Shaping a nanobody against telomeric repeat-binding factor 2

A tyrosine in one of the target's loops stands out at this site, because all three binding loops of the starting nanobody, CDR1, CDR2 and CDR3, reach it. Around it lie more tyrosines and several acidic side chains. The target is telomeric repeat-binding factor 2, represented by the chain below. Every structure and binding effect here is a computed prediction, and nothing has been measured.

Target sequence: MKKKILSMLLVGTMALSMTACGSGKESGVSEAEYDKVVKERDQYKEELEEIKKKEEESKETKEFKVGETWEVDGKFKVTVNSVIATDYRNQFDESNPAAVYVINYTYENIGLKEDLYVNFESKVVDNAGKVASSYPGDTEKYPESVPTGAFCEAEVTIGVENAGSFKDYVSIYDDDYNEYSAIFNLEVQ

Starting nanobody: QVQLQESGGGLVQAGGSLRLSCAASGTISRLDSMGWYRQAPGKERELVAGIYYDGGTRYADSVKGRFTISRDNAKNTVYLQMNSLKPEDTAVYYCAVVKNGNFRRLEDAAYWGQGTQVTVSS

Predicted starting complex, target first:
Amino acid sequence: MKKKILSMLLVGTMALSMTACGSGKESGVSEAEYDKVVKERDQYKEELEEIKKKEEESKETKEFKVGETWEVDGKFKVTVNSVIATDYRNQFDESNPAAVYVINYTYENIGLKEDLYVNFESKVVDNAGKVASSYPGDTEKYPESVPTGAFCEAEVTIGVENAGSFKDYVSIYDDDYNEYSAIFNLEVQ
Amino acid sequence: QVQLQESGGGLVQAGGSLRLSCAASGTISRLDSMGWYRQAPGKERELVAGIYYDGGTRYADSVKGRFTISRDNAKNTVYLQMNSLKPEDTAVYYCAVVKNGNFRRLEDAAYWGQGTQVTVSS
């Protein structure tokens, strides 16, 4: 994408330089050739503006609920499948959370060349706006990095001080280092 | 609570190699990822390489093909093999634990080491 945009700009610049050097008769450039280059430049400019607009729209943070899929076209999908409260408590953990939630989710690497890894446990804000963190649960479905075309169903466990709905903030980078962000507004189903 | 200690930095001529180590004390969960970052004077800290618990890796474009990250989960240790070093690799190198696997957001790093200086002379 960015290489194509740069190439289009360079072609347009070269065409402008050619036309600035002389008339079509003196330089051997016909009026028809000049008009074609101008049309191509204008087309590339319009395409560039559309690409810039889409890049700005892709950077907007979107919000999702359980069962809703976050998809960035051609890149990835992320869905929280369920949120369940558990009575499990880890006797060796020093925290004493008011509630422990298990988040079951699926992510798919649609078109990223690098492996995709998504973890829901680190950027959680509980019902009272307090930051929450991972809890050492008993799940066996660990998130794993997945290559293009593969998916992972995973579970993570969080502990909160204030029971109820919570927000989970997720960011994913593509191969070109563009950041895509989503907020998952979650609650027990 | 995790403490990270980097080692292996030093002075090396351009074209040379160094191997950095980062030993973690304390409990690192199976979900933790680890990364190497660097900061040159007057610049912001940037990702060099990251590694997930399962061995998957990510690299900054500037180091691909020259640097290799690896980890020994039994020793809670992450390594950075740096080959074909250039003067522009000169920086303080930091080890970090990154809980969500998003290595490019510095605020997602839960723990940082104190850093080890790497200086590459021309």

Residues are numbered sequentially along each chain, without an antibody numbering scheme, which makes that central tyrosine the target's Tyr117. Each round mutates the parent, the best binder so far, and is compared with it.

Round one puts asparagine in place of Arg30, a CDR1 residue lying against the target's Tyr142. If this mutation is introduced, the predicted verdict is weaker binding. The variant has no reliable pose, so we can only suggest that the shorter side chain gives up useful contact with the ring.

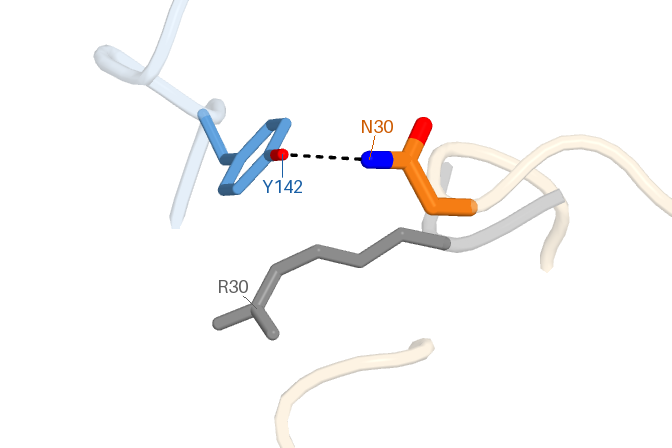
Asparagine in place of Arg30 near the target's Tyr142, with the old side chain gray, the new one orange and target residues blue. Only one of the repeated predictions is pictured each time, with dashes for its possible hydrogen bonds; the discussion ignores those that don't recur across predictions.

Round two puts serine in place of Asp54 in CDR2. The aspartate hydrogen-bonds to the side chain and backbone of the target's Ser145, although it sits near the like-charged Glu144. The modelled interaction suffers, and the pose is uncertain. Those hydrogen bonds may be worth more than relief from the repulsion.

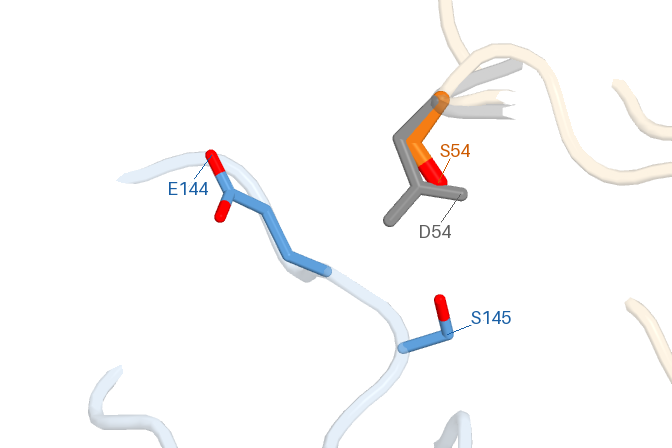
Serine in place of Asp54, laid onto the parent's pose, with the target's Glu144 and Ser145.

Next, consider aspartate in place of Gly56, a CDR2 residue that grazes the target's Ser145. It hurts predicted binding and leaves no dependable pose. An added negative charge may be unwelcome near the target's Asp115.

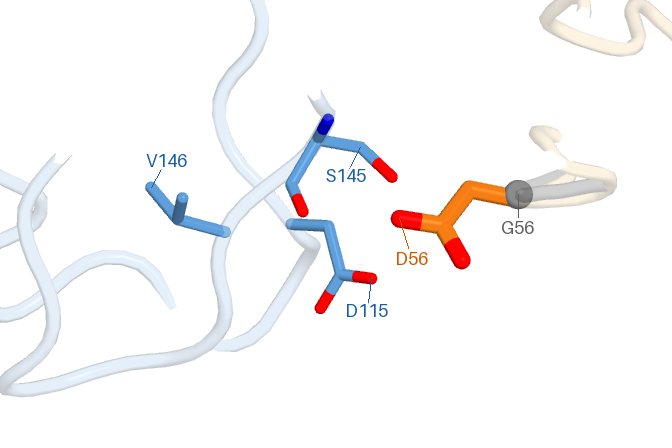
Aspartate in place of Gly56, laid onto the parent's pose, with the target's Asp115, Ser145 and Val146.

Round four combines leucine in place of Arg30, aspartate in place of Ser33 and phenylalanine in place of Arg104. The old residues respectively rest on the target's Tyr142, brush Tyr117 and, from CDR3, lean on Tyr177. This mutant is predicted to be affinity-reducing, with no settled pose. It makes the binder more negative against an acidic surface, but no single mutation can be blamed.

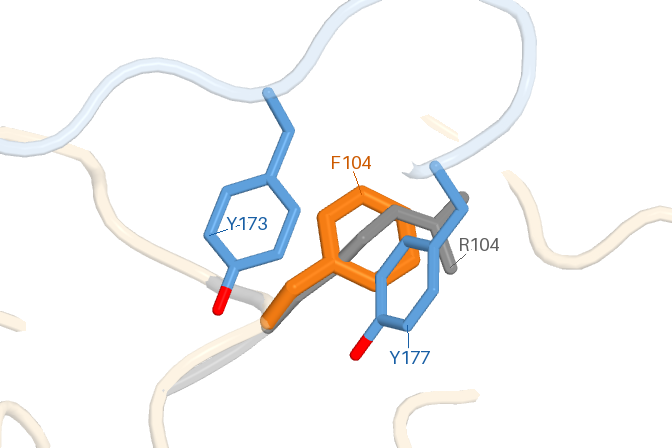
Phenylalanine in place of Arg104, laid onto the parent's pose, with the target's Tyr173 and Tyr177.

Round five tries isoleucine in place of Ser33, the CDR1 residue at the edge of the target's Tyr117. Put simply, the binder is expected to stick less tightly. Its placement is unclear, though a branched side chain could crowd the ring.

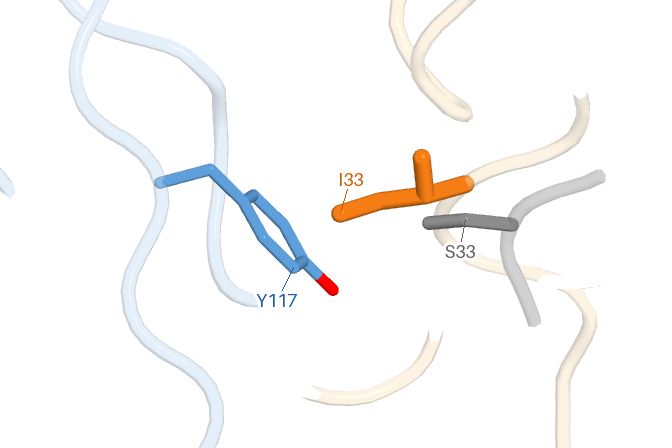
Isoleucine in place of Ser33, with the target's Tyr117.

Round six puts arginine in place of Tyr52, whose ring in CDR2 lies against the target's Tyr117 and Ser145. With this mutation, the computed verdict is impairment, and no trustworthy pose emerges. A flexible, charged chain is probably a poor substitute for a flat aromatic face here.

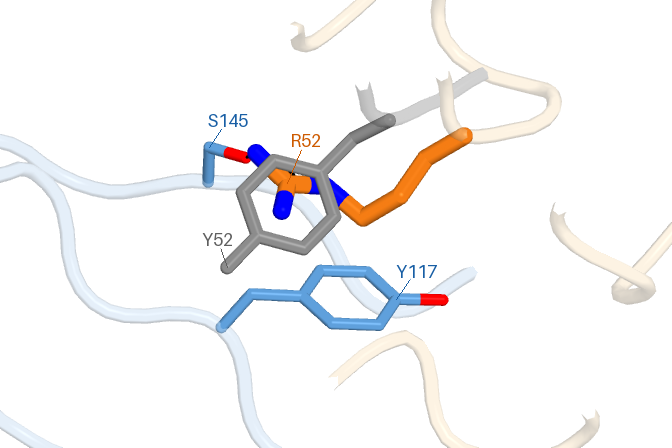
Arginine in place of Tyr52, with the target's Tyr117 and Ser145.

Round seven brings asparagine in place of Arg30, tyrosine in place of Leu31 and aspartate in place of Lys99. Arg30 touches the target's Tyr142. Its neighbour Leu31 nestles against Glu121, Pro143 and Val156 and makes a backbone hydrogen bond to Tyr117, while the backbone of Lys99 in CDR3 bonds to Asn119. The predicted interaction benefits greatly, and this variant becomes the parent.

Asn30 now hydrogen-bonds to the target's Glu121 and the backbone of Tyr135. Tyr31 lies against Tyr142, Pro143 and Val156, with its backbone bonded to Tyr117 and Glu121. Asp99 keeps the bond to Asn119 and also touches Ser122. Elsewhere, the binder's Ser29 meets Glu121 and its Tyr53 meets Tyr142. A larger ring plausibly fills this hydrophobic patch better, but the credit belongs to the set, particularly as Asn30 alone fares poorly.

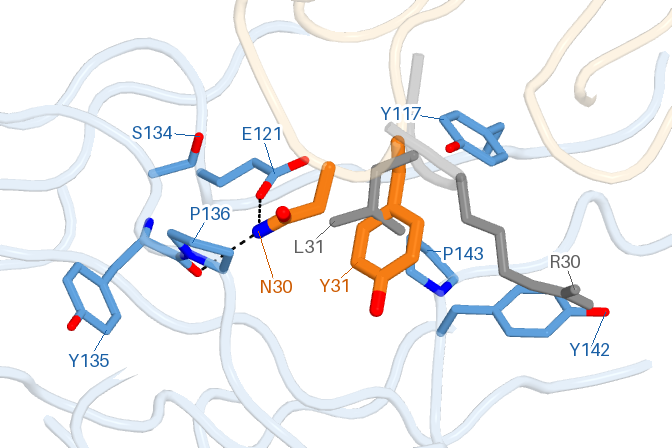
Tyrosine in place of Leu31 and asparagine in place of Arg30, with target residues including Tyr117, Glu121, Tyr135, Tyr142 and Pro143.

Let's talk about three CDR3 mutations made together: serine in place of Gly101, proline in place of Arg104 and valine in place of Leu106. Gly101 skims the target's Tyr117, Arg104 rests on Tyr177, and Leu106 has no lasting contact. The combination hurts predicted binding. Pro104 sits on the target's Tyr173 instead, the binder's Asp108 approaches the like-charged Glu179, and CDR1 loses part of its hold on Glu121. Reshaping one loop seems to disturb another.

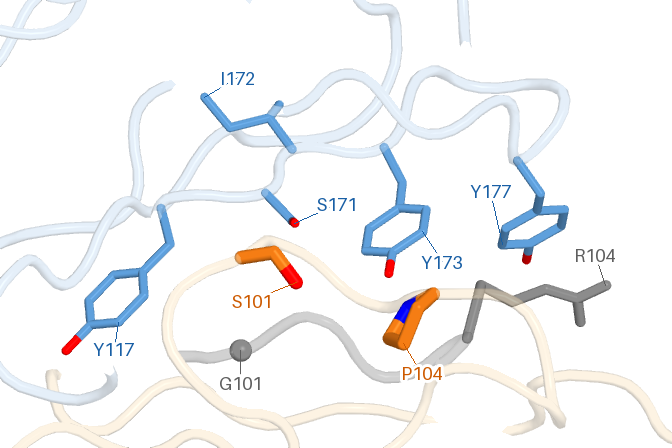
Serine in place of Gly101 and proline in place of Arg104, with the target's Tyr117, Ser171, Ile172, Tyr173 and Tyr177.

Round nine tests serine in place of Gly101 alone, where the glycine only just reaches the target's Tyr117. The prediction classes this mutant as strongly affinity-reducing. Yet the serine lies against Tyr117 and hydrogen-bonds to its backbone, so the contacts do not explain the loss. Perhaps the loop needs glycine's conformational freedom.

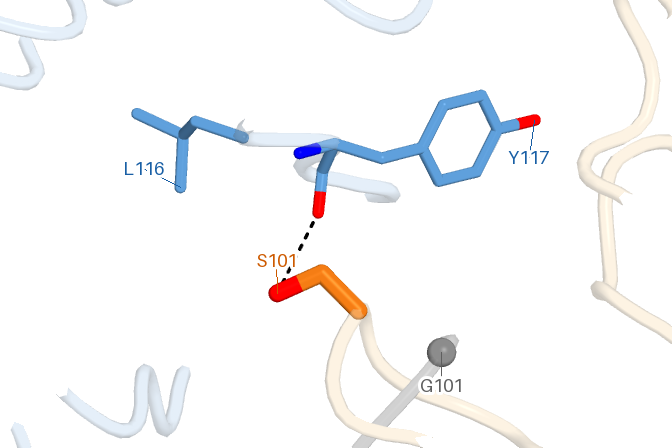
Serine in place of Gly101, with the target's Leu116 and Tyr117.

Round ten puts asparagine in place of Asp54, which touches the target's Glu144 and hydrogen-bonds to Ser145. In short, the modelled binder holds less tightly. It adopts a different pose, with Asn54 bonded to the backbone of the target's Ser171. Since serine also loses ground here, the carboxylate itself may help position CDR2.

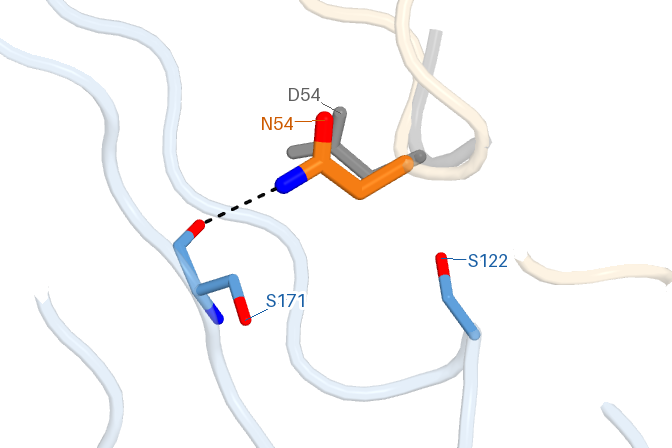
Asparagine in place of Asp54, with the parent laid onto the variant's pose and the target's Ser122 and Ser171 drawn.

Round eleven puts leucine in place of Gly101, again beside the target's Tyr117. If it is introduced, binding is predicted to be much impaired, and the pose cannot be trusted. With both a small polar and a large nonpolar replacement faring badly, the position seems to tolerate side chains poorly.

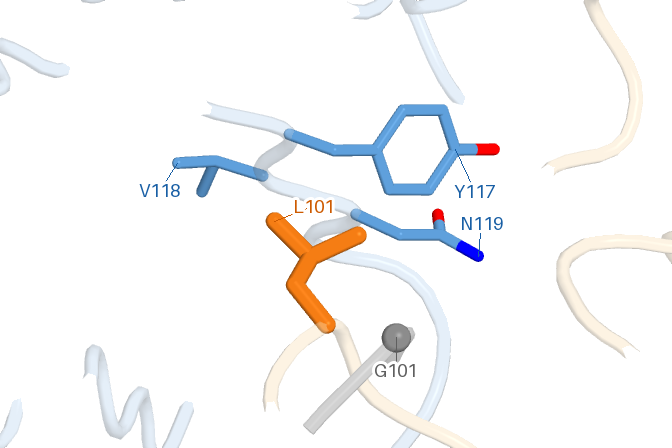
Leucine in place of Gly101, laid onto the parent's pose, with the target's Tyr117, Val118 and Asn119.

Round twelve puts tyrosine in place of Asp32, a CDR1 residue with no persistent target contact. The computed interaction benefits, and the mutation is carried forward. Tyr32 makes no steady contact either, but the binder's Tyr31 now presses on the target's Glu121 while Ser29 lets go of it. The effect is presumably indirect, through loop shape or the removal of a negative charge.

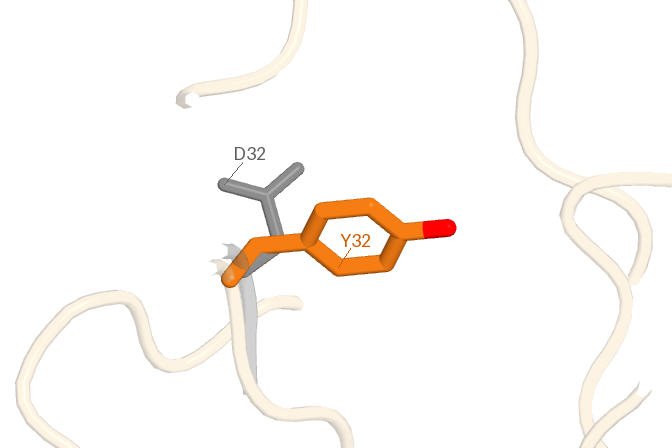
Tyrosine in place of Asp32, with no target residue near enough to draw.

Now take asparagine in place of Ser33, methionine in place of Asp54 and phenylalanine in place of Arg58. Ser33 brushes the target's Tyr117, Asp54 bonds to Ser145, and Arg58 in CDR2 forms a salt bridge with Glu114. Together they badly hurt predicted binding and leave the pose unresolved. Losing both polar anchors of CDR2 is a likely cause, though their shares are unknown.

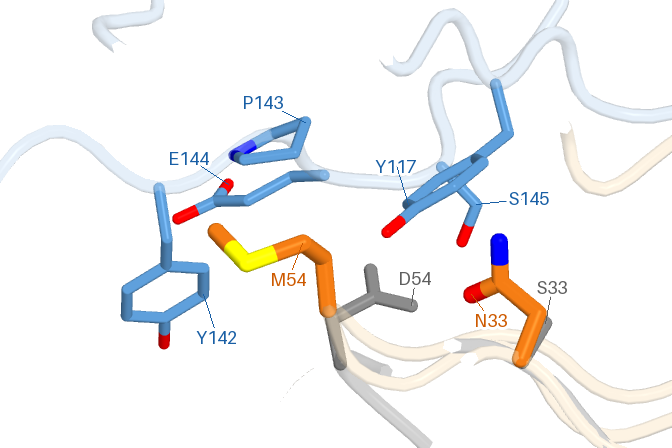
Methionine in place of Asp54 and asparagine in place of Ser33, laid onto the parent's pose, with the target's Tyr117 and Tyr142 through Ser145.

Round fourteen combines glutamate in place of Asp54, tyrosine in place of Arg58 and isoleucine in place of Asn100. The first two old residues hold the target's Ser145 and Glu114, while Asn100 in CDR3 lightly touches Tyr117, Asn119 and Ser122. This mutant is computed to be strongly affinity-reducing, without a credible pose. Glutamate may overreach and tyrosine cannot form a salt bridge, but none of the mutations is tested separately.

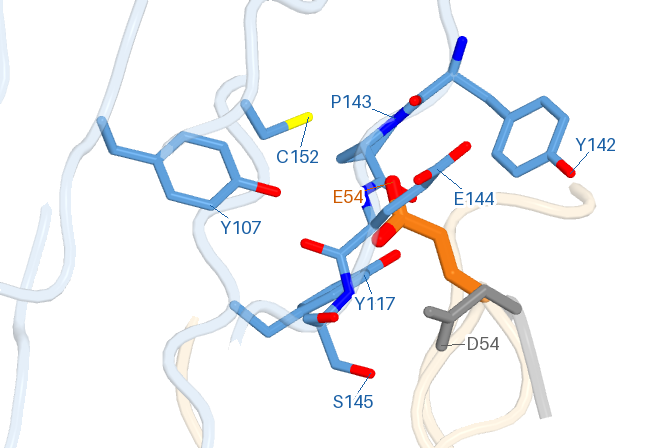
Glutamate in place of Asp54, laid onto the parent's pose, with target residues including Tyr117, Tyr142, Glu144 and Ser145.

Round fifteen puts arginine back in place of Asn30, which hydrogen-bonds to the target's Glu121 and the backbone of Tyr135. Put simply, the binder is predicted to stick more tightly, and it becomes the parent. The backbone of Arg30 bonds to the target's Glu121 and Ser134, while its side chain reaches the backbones of Gly137 and Thr139. Arginine's length and multiple hydrogen-bond donors probably suit this loop, and the earlier gain evidently survives without the asparagine.

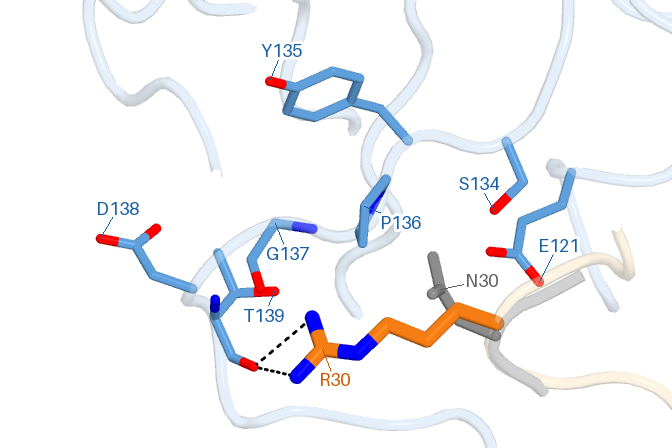
Arginine in place of Asn30, with the target's Glu121 and Ser134 through Thr139.

Round sixteen puts arginine in place of Tyr31, which sits against the target's Glu121, Tyr142, Pro143 and Val156 and bonds through its backbone to Tyr117, Asn119 and Glu121. The predicted verdict is severe impairment, with no convincing pose. Despite the acids nearby, this largely nonpolar patch appears to prefer a ring to a charge.

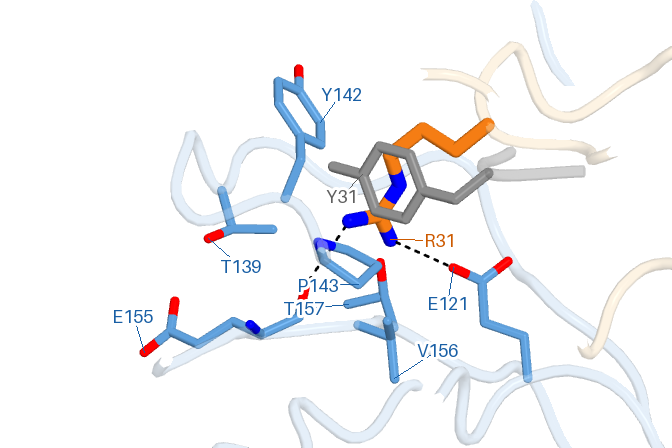
Arginine in place of Tyr31, with target residues including Glu121, Tyr142, Pro143, Glu155 and Val156.

The best design is therefore the one from round fifteen, with tyrosine in place of Leu31, tyrosine in place of Asp32 and aspartate in place of Lys99. It has a confidently modelled interface and is predicted to bind far better than the start.

Final nanobody: QVQLQESGGGLVQAGGSLRLSCAASGTISRYYSMGWYRQAPGKERELVAGIYYDGGTRYADSVKGRFTISRDNAKNTVYLQMNSLKPEDTAVYYCAVVDNGNFRRLEDAAYWGQGTQVTVSS

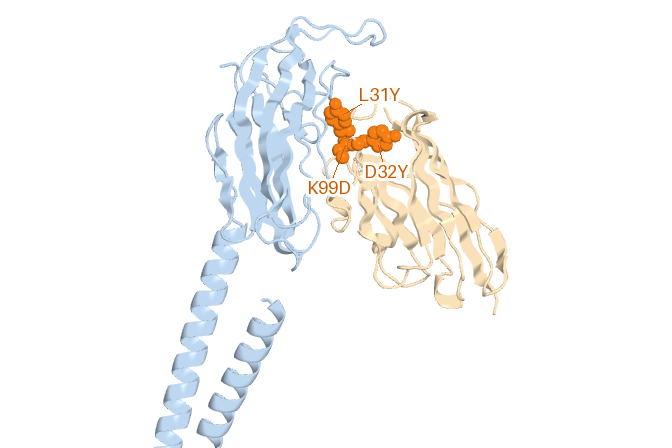
The final complex, with the target pale blue, the binder pale orange and the side chains that differ from the start as orange spheres.

For this target, the predictions favor an aromatic ring at binder position 31, against the target's Tyr142, Pro143 and Val156, flanked by arginine at 30 and tyrosine at 32. In CDR2 they favor Tyr52 on the target's Tyr117 and Asp54 bonded to Ser145, with Arg58 paired to Glu114, although that arginine is only ever changed in combination. In CDR3, the binder's Asp99 meets the target's Asn119 and Ser122, Asn102 and Arg104 lie along Tyr173 and Tyr177, and Arg105 bridges to Glu179, though none of these is tested alone. The predictions argue for keeping the binder small at 33 and retaining glycine at 56 and 101, and against trading the rings at 31 and 52 for arginine or replacing Asp54 merely because a like charge sits nearby.